# Substitutions in a minibinder against a DUF192 protein

The starting design was a 72-residue minibinder modelled against a DUF192 domain-containing protein from Bacillaceae.

Target sequence: MPKNSKLELNLTIPFTIKKANTFATRLKGLMFRKKPLIQEGLWITPCNSIHMCFMNFPIDVAFLNKNNQIVKLINNLQPWRFVAPVTDAYSVLELPAGVIEEFKLEIGQILDL

Starting binder: QPRRLRHLRIRRERDVSGVTPAEANAIIAEEAARLERAARRFLPGRRVHLTARFTDLATGETWTEDYTFDVV

A model of the two together, with the target as the first chain:
Amino acid sequence: MPKNSKLELNLTIPFTIKKANTFATRLKGLMFRKKPLIQEGLWITPCNSIHMCFMNFPIDVAFLNKNNQIVKLINNLQPWRFVAPVTDAYSVLELPAGVIEEFKLEIGQILDL
Amino acid sequence: QPRRLRHLRIRRERDVSGVTPAEANAIIAEEAARLERAARRFLPGRRVHLTARFTDLATGETWTEDYTFDVV
């Protein structure tokens, strides 16, 4: 009978995550895209804030520190909204709307990107 | 140039000190069922992995179960 034991669960979600790490790609993000994200996401780095200008669909957002640890989550962020710079955030992961709830993303989790 | 493809991997840890093997199996089964429901919504036609790793912290012994399913 183990008196002191740990269960680690590792979940691999086969979304295609593209990296936006140049000035132009970070600025553009998902602007002007007409179709929602489907089985894909955008990882913007460095980045600690979001505007949703010229967006055509809502998204789920995770703000990550330098260790890819979640420091802030926003469900269903609507077009034409703004998120001011987030303390300790170094990057932003943009995901299909509903992913945070369905896959139970939580502050403090570390993502492997 | 082609972009490097990345997958989203989430790690969760849970203290399971004192749980029975049946309770541990139930925890894993519930997590797998939750994953399957989420995957039916977001990942039709894809294959999903869940790895469960048990560690006895007193001895350092571990054992691992891999769970893979195809999403319809």

The binder's second and third strands flanked the target's extended N-terminal segment, pairing with its backbone from both sides. The binder's helix laid Leu35, Ala38 and Phe42 against target Phe103, while binder Arg41 formed a salt bridge with target Glu102.

Every structure and binding outcome described here was predicted by computation, and none was measured. Each mutant was compared with the parent, the best design up to that point. Residues belong to the binder unless marked as the target's.

## p.Arg9Trp/p.Leu43Ile

Predicted affinity fell with p.Arg9Trp/p.Leu43Ile, and the parent was kept. Trp9 preserved the backbone hydrogen bond to target Asp112, lost the salt bridge and gained a hydrogen bond to target Thr12. Ile43 added contact with target Ile13. The bulky indole or the branched loop residue may have fitted poorly, but their effects were not separated.

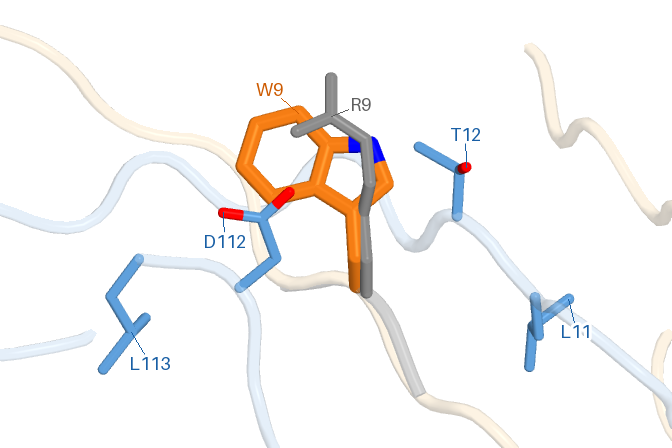
The p.Arg9Trp site, with the old side chain in gray, the new one in orange, and target Leu11, Thr12, Asp112 and Leu113 in blue. These views use one predicted model apiece and draw its polar contacts as dashes; some don't hold up in repeat predictions, and the text doesn't count them.

## p.Ser17His/p.Arg46Gln

The pair p.Ser17His/p.Arg46Gln was computed to be unfavorable and was dropped. Ser17 had hydrogen-bonded to the backbone of target Lys3 and Ser5, whereas histidine engaged target Pro2 and Asn4. Gln46 lost arginine's bond to the backbone of target Pro14, and Gly18 lost its bond to target Pro2. Poorer bonding to the target backbone was a plausible cause.

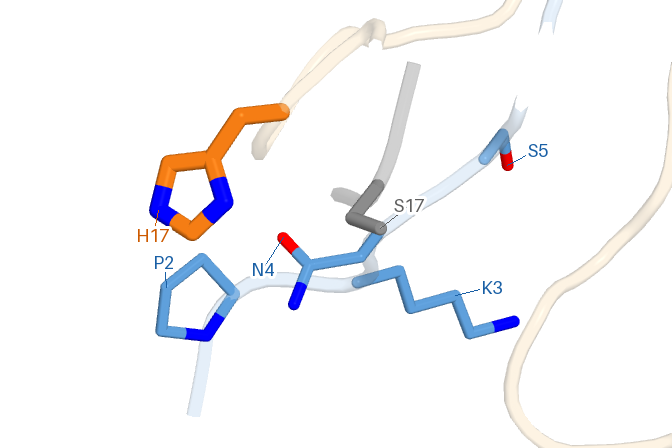
The p.Ser17His site beside target Pro2, Lys3, Asn4 and Ser5.

## p.Arg6Trp

With p.Arg6Trp, predicted affinity stayed about the same, so arginine remained. Tryptophan removed a positive charge near target Lys19 and lay against target Ile17 and Leu113, but gave up a backbone bond to target Ile17 and contact with target Trp43. These changes may have offset one another.

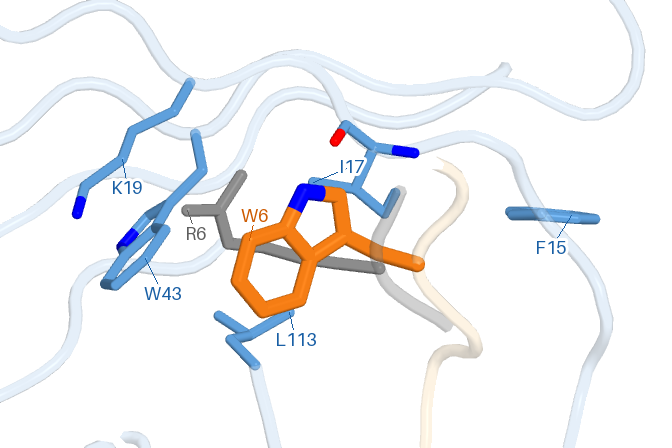
The p.Arg6Trp site among target Phe15, Ile17, Lys19, Trp43 and Leu113.

## p.Phe54Asn

The substitution p.Phe54Asn was computed to be neutral and was not adopted. Phenylalanine had rested on target Leu7, which asparagine only grazed. That hydrophobic contact apparently contributed little in this parent.

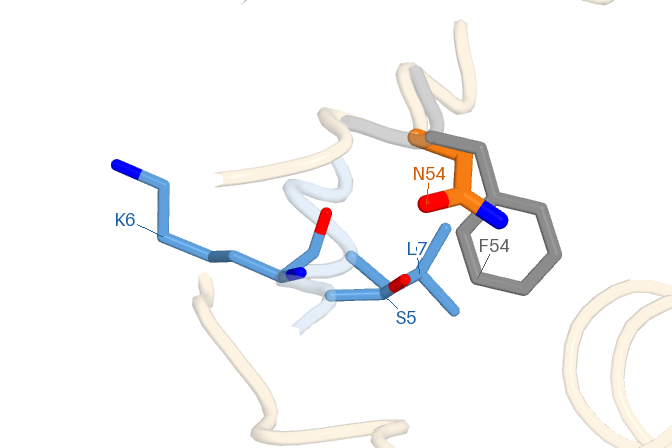
The p.Phe54Asn site near target Ser5, Lys6 and Leu7.

## p.Glu31Asp/p.Ala38Leu

The mutant p.Glu31Asp/p.Ala38Leu was expected to reduce affinity sharply and was discarded. In the parent, Glu31 touched target Leu9, and Ala38 sat against target Glu102 and Phe103. The mutant could not be placed reliably on the target, so its contacts were unknown. Leucine may have crowded a space suited to a methyl group, though shortening residue 31 could also have mattered.

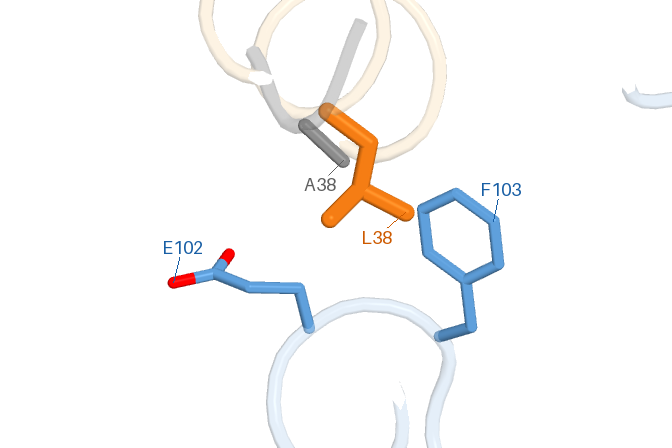
The p.Ala38Leu site facing target Glu102 and Phe103.

## p.Arg9Ile

Predicted affinity was essentially unchanged by p.Arg9Ile, and the parent stood. Isoleucine kept the packing against target Thr12 and Asp112 and the backbone bond to the latter, without the salt bridge. That charge pair therefore seemed dispensable, and its loss alone was unlikely to explain the first mutant.

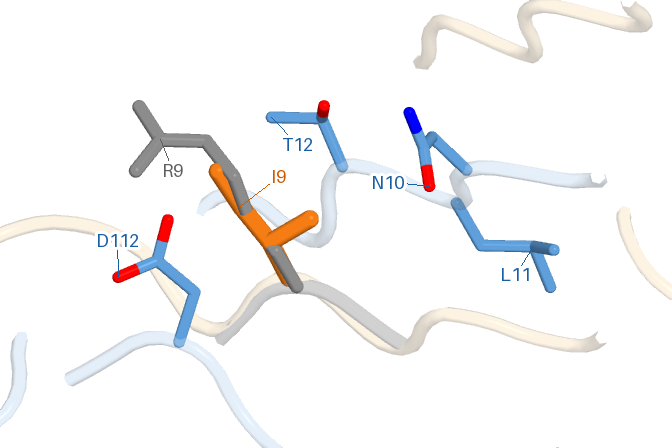
The p.Arg9Ile site with target Asn10, Leu11, Thr12 and Asp112.

## p.Ala39Met/p.Phe42Tyr

Together, p.Ala39Met/p.Phe42Tyr lowered predicted affinity, and neither was retained. Met39 reached target Ile13, Pro14 and Phe103, where alanine had made almost no contact. Tyr42 hydrogen-bonded to the backbone of target Ala97 but lost phenylalanine's packing against target Pro96, Ala97 and Gly98. Accommodating either the hydroxyl or the nearby methionine may have displaced the ring.

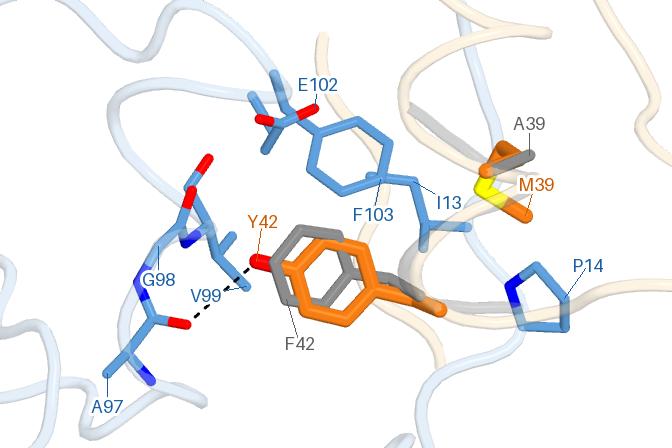
The p.Ala39Met and p.Phe42Tyr sites with target Ile13, Pro14, Ala97, Gly98, Val99, Glu102 and Phe103.

## p.Ala38Leu/p.Leu57His

Predicted affinity fell steeply with p.Ala38Leu/p.Leu57His, which was set aside. Leu57 had lain along target Asn4, Ser5 and Lys6, but the mutant gave no trustworthy bound arrangement for comparison. Two mutants sharing Leu38 had now behaved alike, suggesting crowding against the target helix, although neither tested that substitution alone.

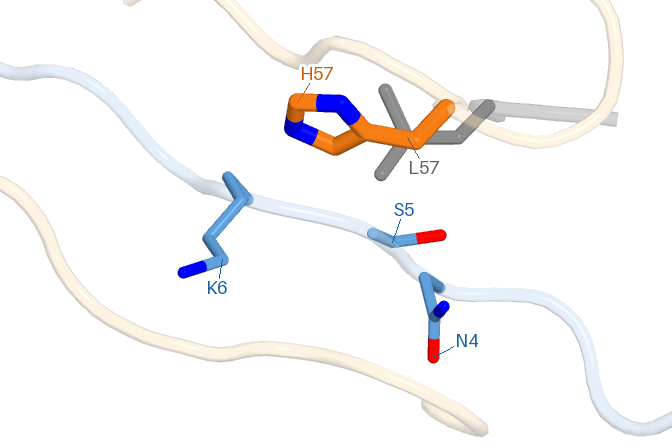
The p.Leu57His site alongside target Asn4, Ser5 and Lys6.

## p.Arg47His

The substitution p.Arg47His made no appreciable difference to predicted affinity and was not kept. Both side chains made only marginal contact with target Pro14, consistent with a position contributing little to the interface.

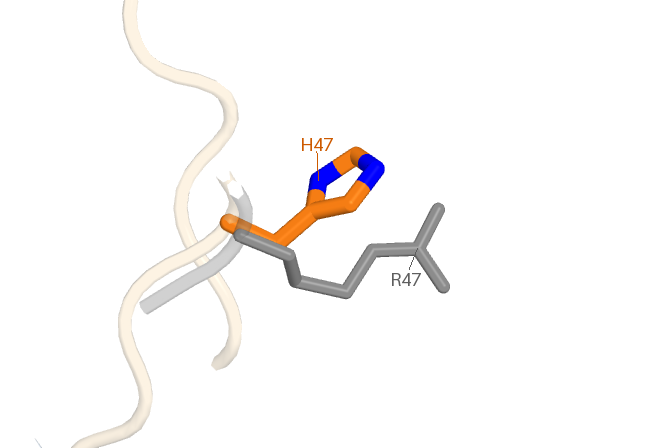
The p.Arg47His site, with no target residue close enough to be drawn.

## p.His49Ser

Predicted affinity rose with p.His49Ser, and this mutant became the parent. Both residues made the same backbone hydrogen bond to target Thr12, so the local contacts did not explain the gain. Elsewhere, Leu5 met target Thr16 and Val48 met target Pro14, while Leu8 left target Ile13, perhaps reflecting a small shift in how the binder sat.

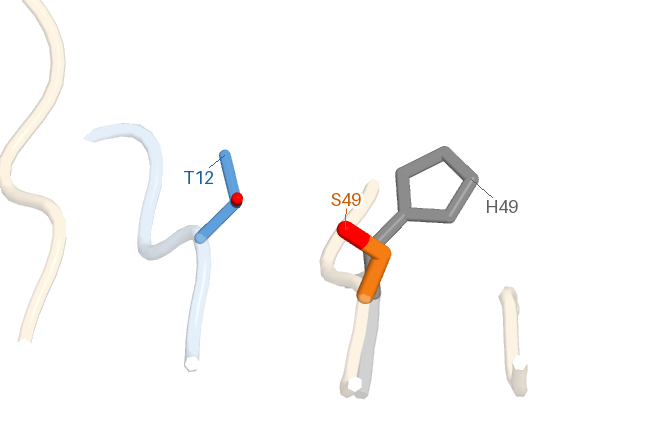
The p.His49Ser site next to target Thr12.

## p.Val48Phe

The substitution p.Val48Phe was computed to be unfavorable, so valine stayed. Phenylalanine contacted target Leu11 in place of target Pro14, while Pro44 lost a hydrogen bond to target Gln39 and Arg46 stopped packing against it. The larger side chain may have disturbed the adjoining loop.

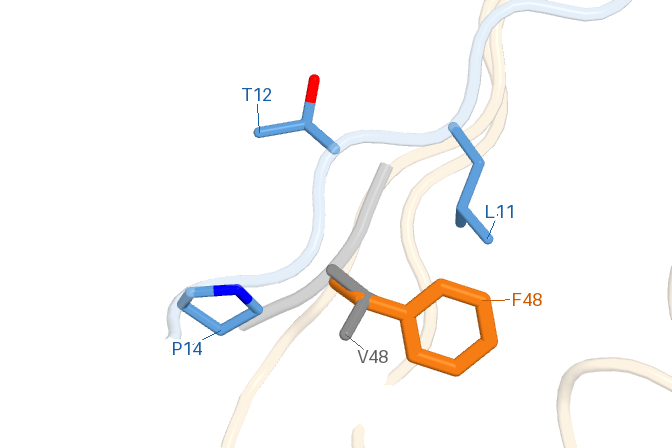
The p.Val48Phe site with target Leu11, Thr12 and Pro14.

## p.His7Pro/p.Ser49His

Predicted affinity held roughly level with p.His7Pro/p.Ser49His, and the parent kept His7 and Ser49. Pro7 touched target Thr12, whereas histidine had touched target Pro14. The restored His49 maintained the backbone bond to target Thr12 and also rested against that residue. Proline may have compensated for undoing the earlier gain, but it was not tested alone.

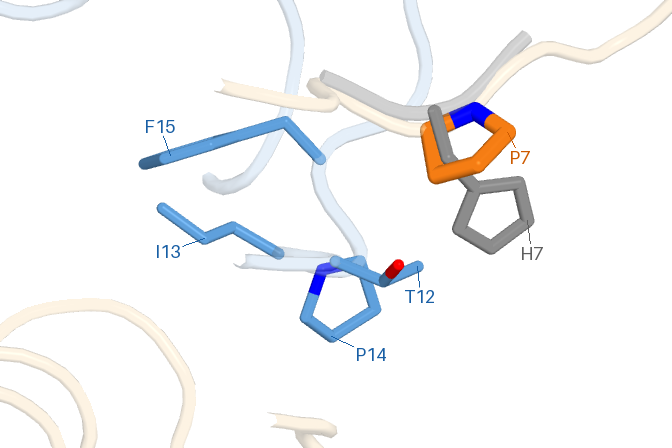
The p.His7Pro site beside target Thr12, Ile13, Pro14 and Phe15.

## p.Arg4Val

The substitution p.Arg4Val was expected to enhance affinity and joined Ser49 in the parent. Valine itself only brushed target Thr16, Ile17 and Lys18, but the backbone pairing around it changed. Arg3 gained a bond to target Lys19, Leu5 replaced Arg6 as the partner of target Ile17, and Arg6 no longer held its charge near target Lys19. Valine's preference for β-strands may have encouraged this longer pairing.

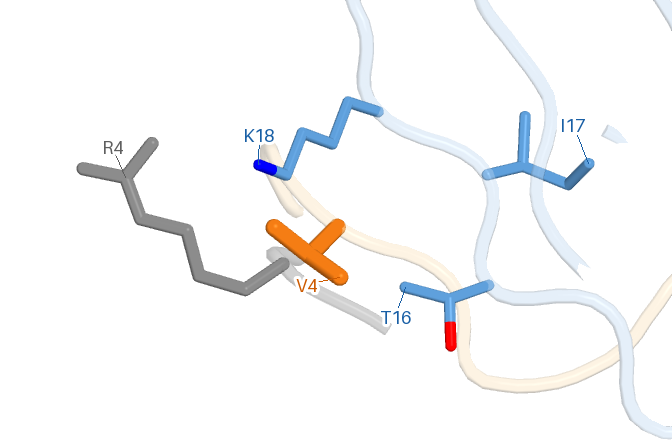
The p.Arg4Val site near target Thr16, Ile17 and Lys18.

## p.Pro2Gln/p.Phe42His

With p.Pro2Gln/p.Phe42His, predicted affinity fell, and the parent was unchanged. Gln2 made closer contact with target Lys19. His42 gained a hydrogen bond to target Glu102 but lost contact with target Pro96, Gly98 and Val99. As with tyrosine, a more polar ring covered less of this patch, a plausible cause even though each mutant carried a second substitution.

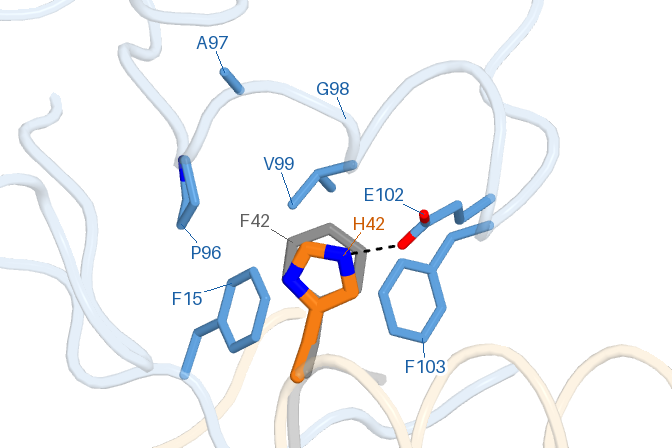
The p.Phe42His site among target Phe15, Pro96, Gly98, Val99, Glu102 and Phe103.

## p.Glu13Arg/p.Ala58Gly

The combination p.Glu13Arg/p.Ala58Gly was expected to reduce affinity and was not carried forward. Glu13 had formed a salt bridge with target Lys6 despite lying near target Glu8. Arginine bridged to that glutamate instead, and Leu5 and His7 lost backbone bonds to target Ile17 and Phe15, respectively. Residue 58 hardly reached target Asn4 in either form. The exchange of charge partners or glycine's flexibility could have been responsible.

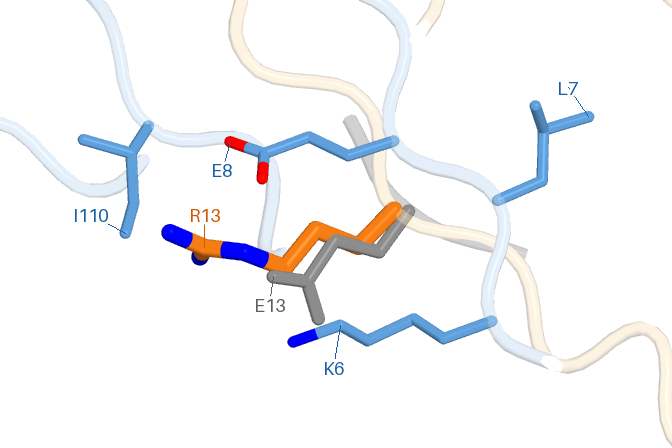
The p.Glu13Arg site with target Lys6, Leu7, Glu8 and Ile110.

## p.Ala24Ile/p.Thr55Val

The mutant p.Ala24Ile/p.Thr55Val was computed to be favorable and became the parent. Ala24 had made no consistent target contact, whereas isoleucine reached target Leu7. Val55 kept threonine's backbone bond to target Lys6 and added packing against it, and Phe54 exchanged contact with target Leu7 for target Pro2. Added nonpolar contact probably helped, though neither substitution could be credited alone.

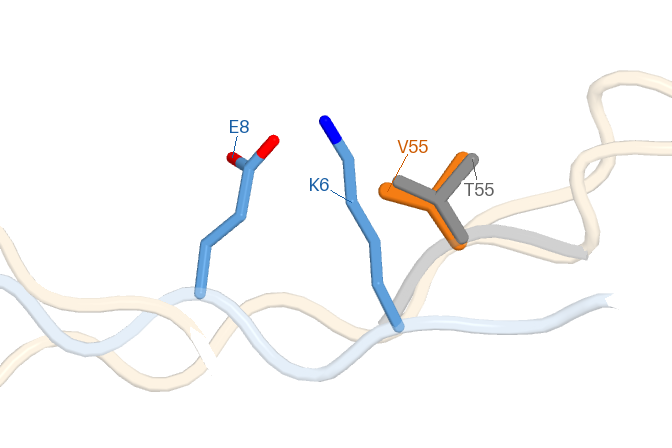
The p.Thr55Val site beside target Lys6 and Glu8.

## p.Arg14Gln/p.Val55Leu

Predicted affinity scarcely moved with p.Arg14Gln/p.Val55Leu, so the parent was retained. Gln14 preserved the backbone bond to target Leu7, and Leu55 reproduced valine's bond and packing with target Lys6. Both positions seemed to tolerate substitutions that left the strand pairing intact.

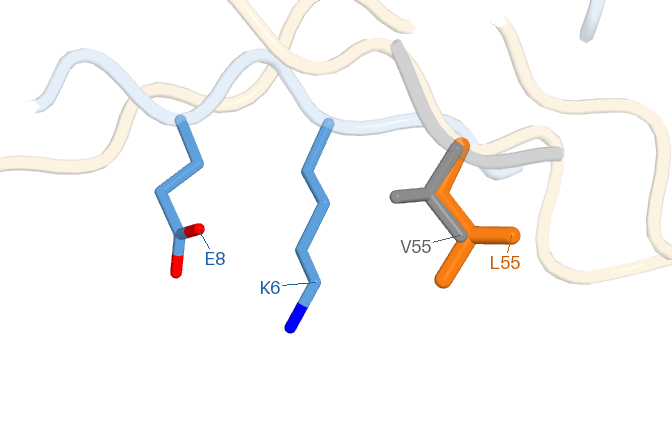
The p.Val55Leu site beside target Lys6 and Glu8.

## The resulting design

The best design carried p.Arg4Val/p.Ala24Ile/p.His49Ser/p.Thr55Val. Its predicted affinity was far higher than that of the starting design, and its interface was modelled with confidence.

Final binder: QPRVLRHLRIRRERDVSGVTPAEINAIIAEEAARLERAARRFLPGRRVSLTARFVDLATGETWTEDYTFDVV

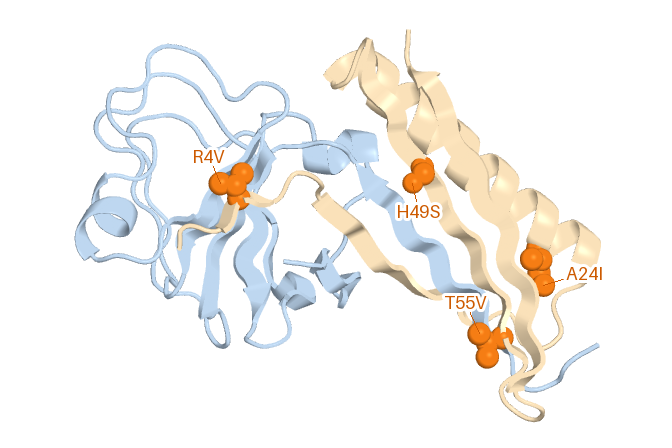
The whole final complex, with the target in pale blue, the binder in pale orange and the side chains that differ from the start as orange spheres.

## What this target wants from a binder

The predictions favored extensive backbone pairing along the target's N-terminal segment, supplied by binder residues 3 to 18 on one side and 49 to 57 on the other. Strand-forming valine was preferred at position 4 and serine at 49, although neither side chain made much direct contact. Ile24 and Val55 were favored as a pair, adding nonpolar contact with target Leu7 and Lys6, and leucine also appeared acceptable at 55.

Against the target's helix, the models favored keeping a small alanine at 38 and a nonpolar phenylalanine at 42. By inference from double mutants, bulk at 38 was the strongest thing to avoid, followed by polar rings at 42. The predictions also disfavored phenylalanine at 48 and, less directly, supported retaining Glu13 opposite target Lys6, along with Ser17 and Arg46 as hydrogen-bond donors. A new side-chain hydrogen bond or salt bridge did not raise predicted affinity in mutants that gave up existing packing or backbone pairing in exchange.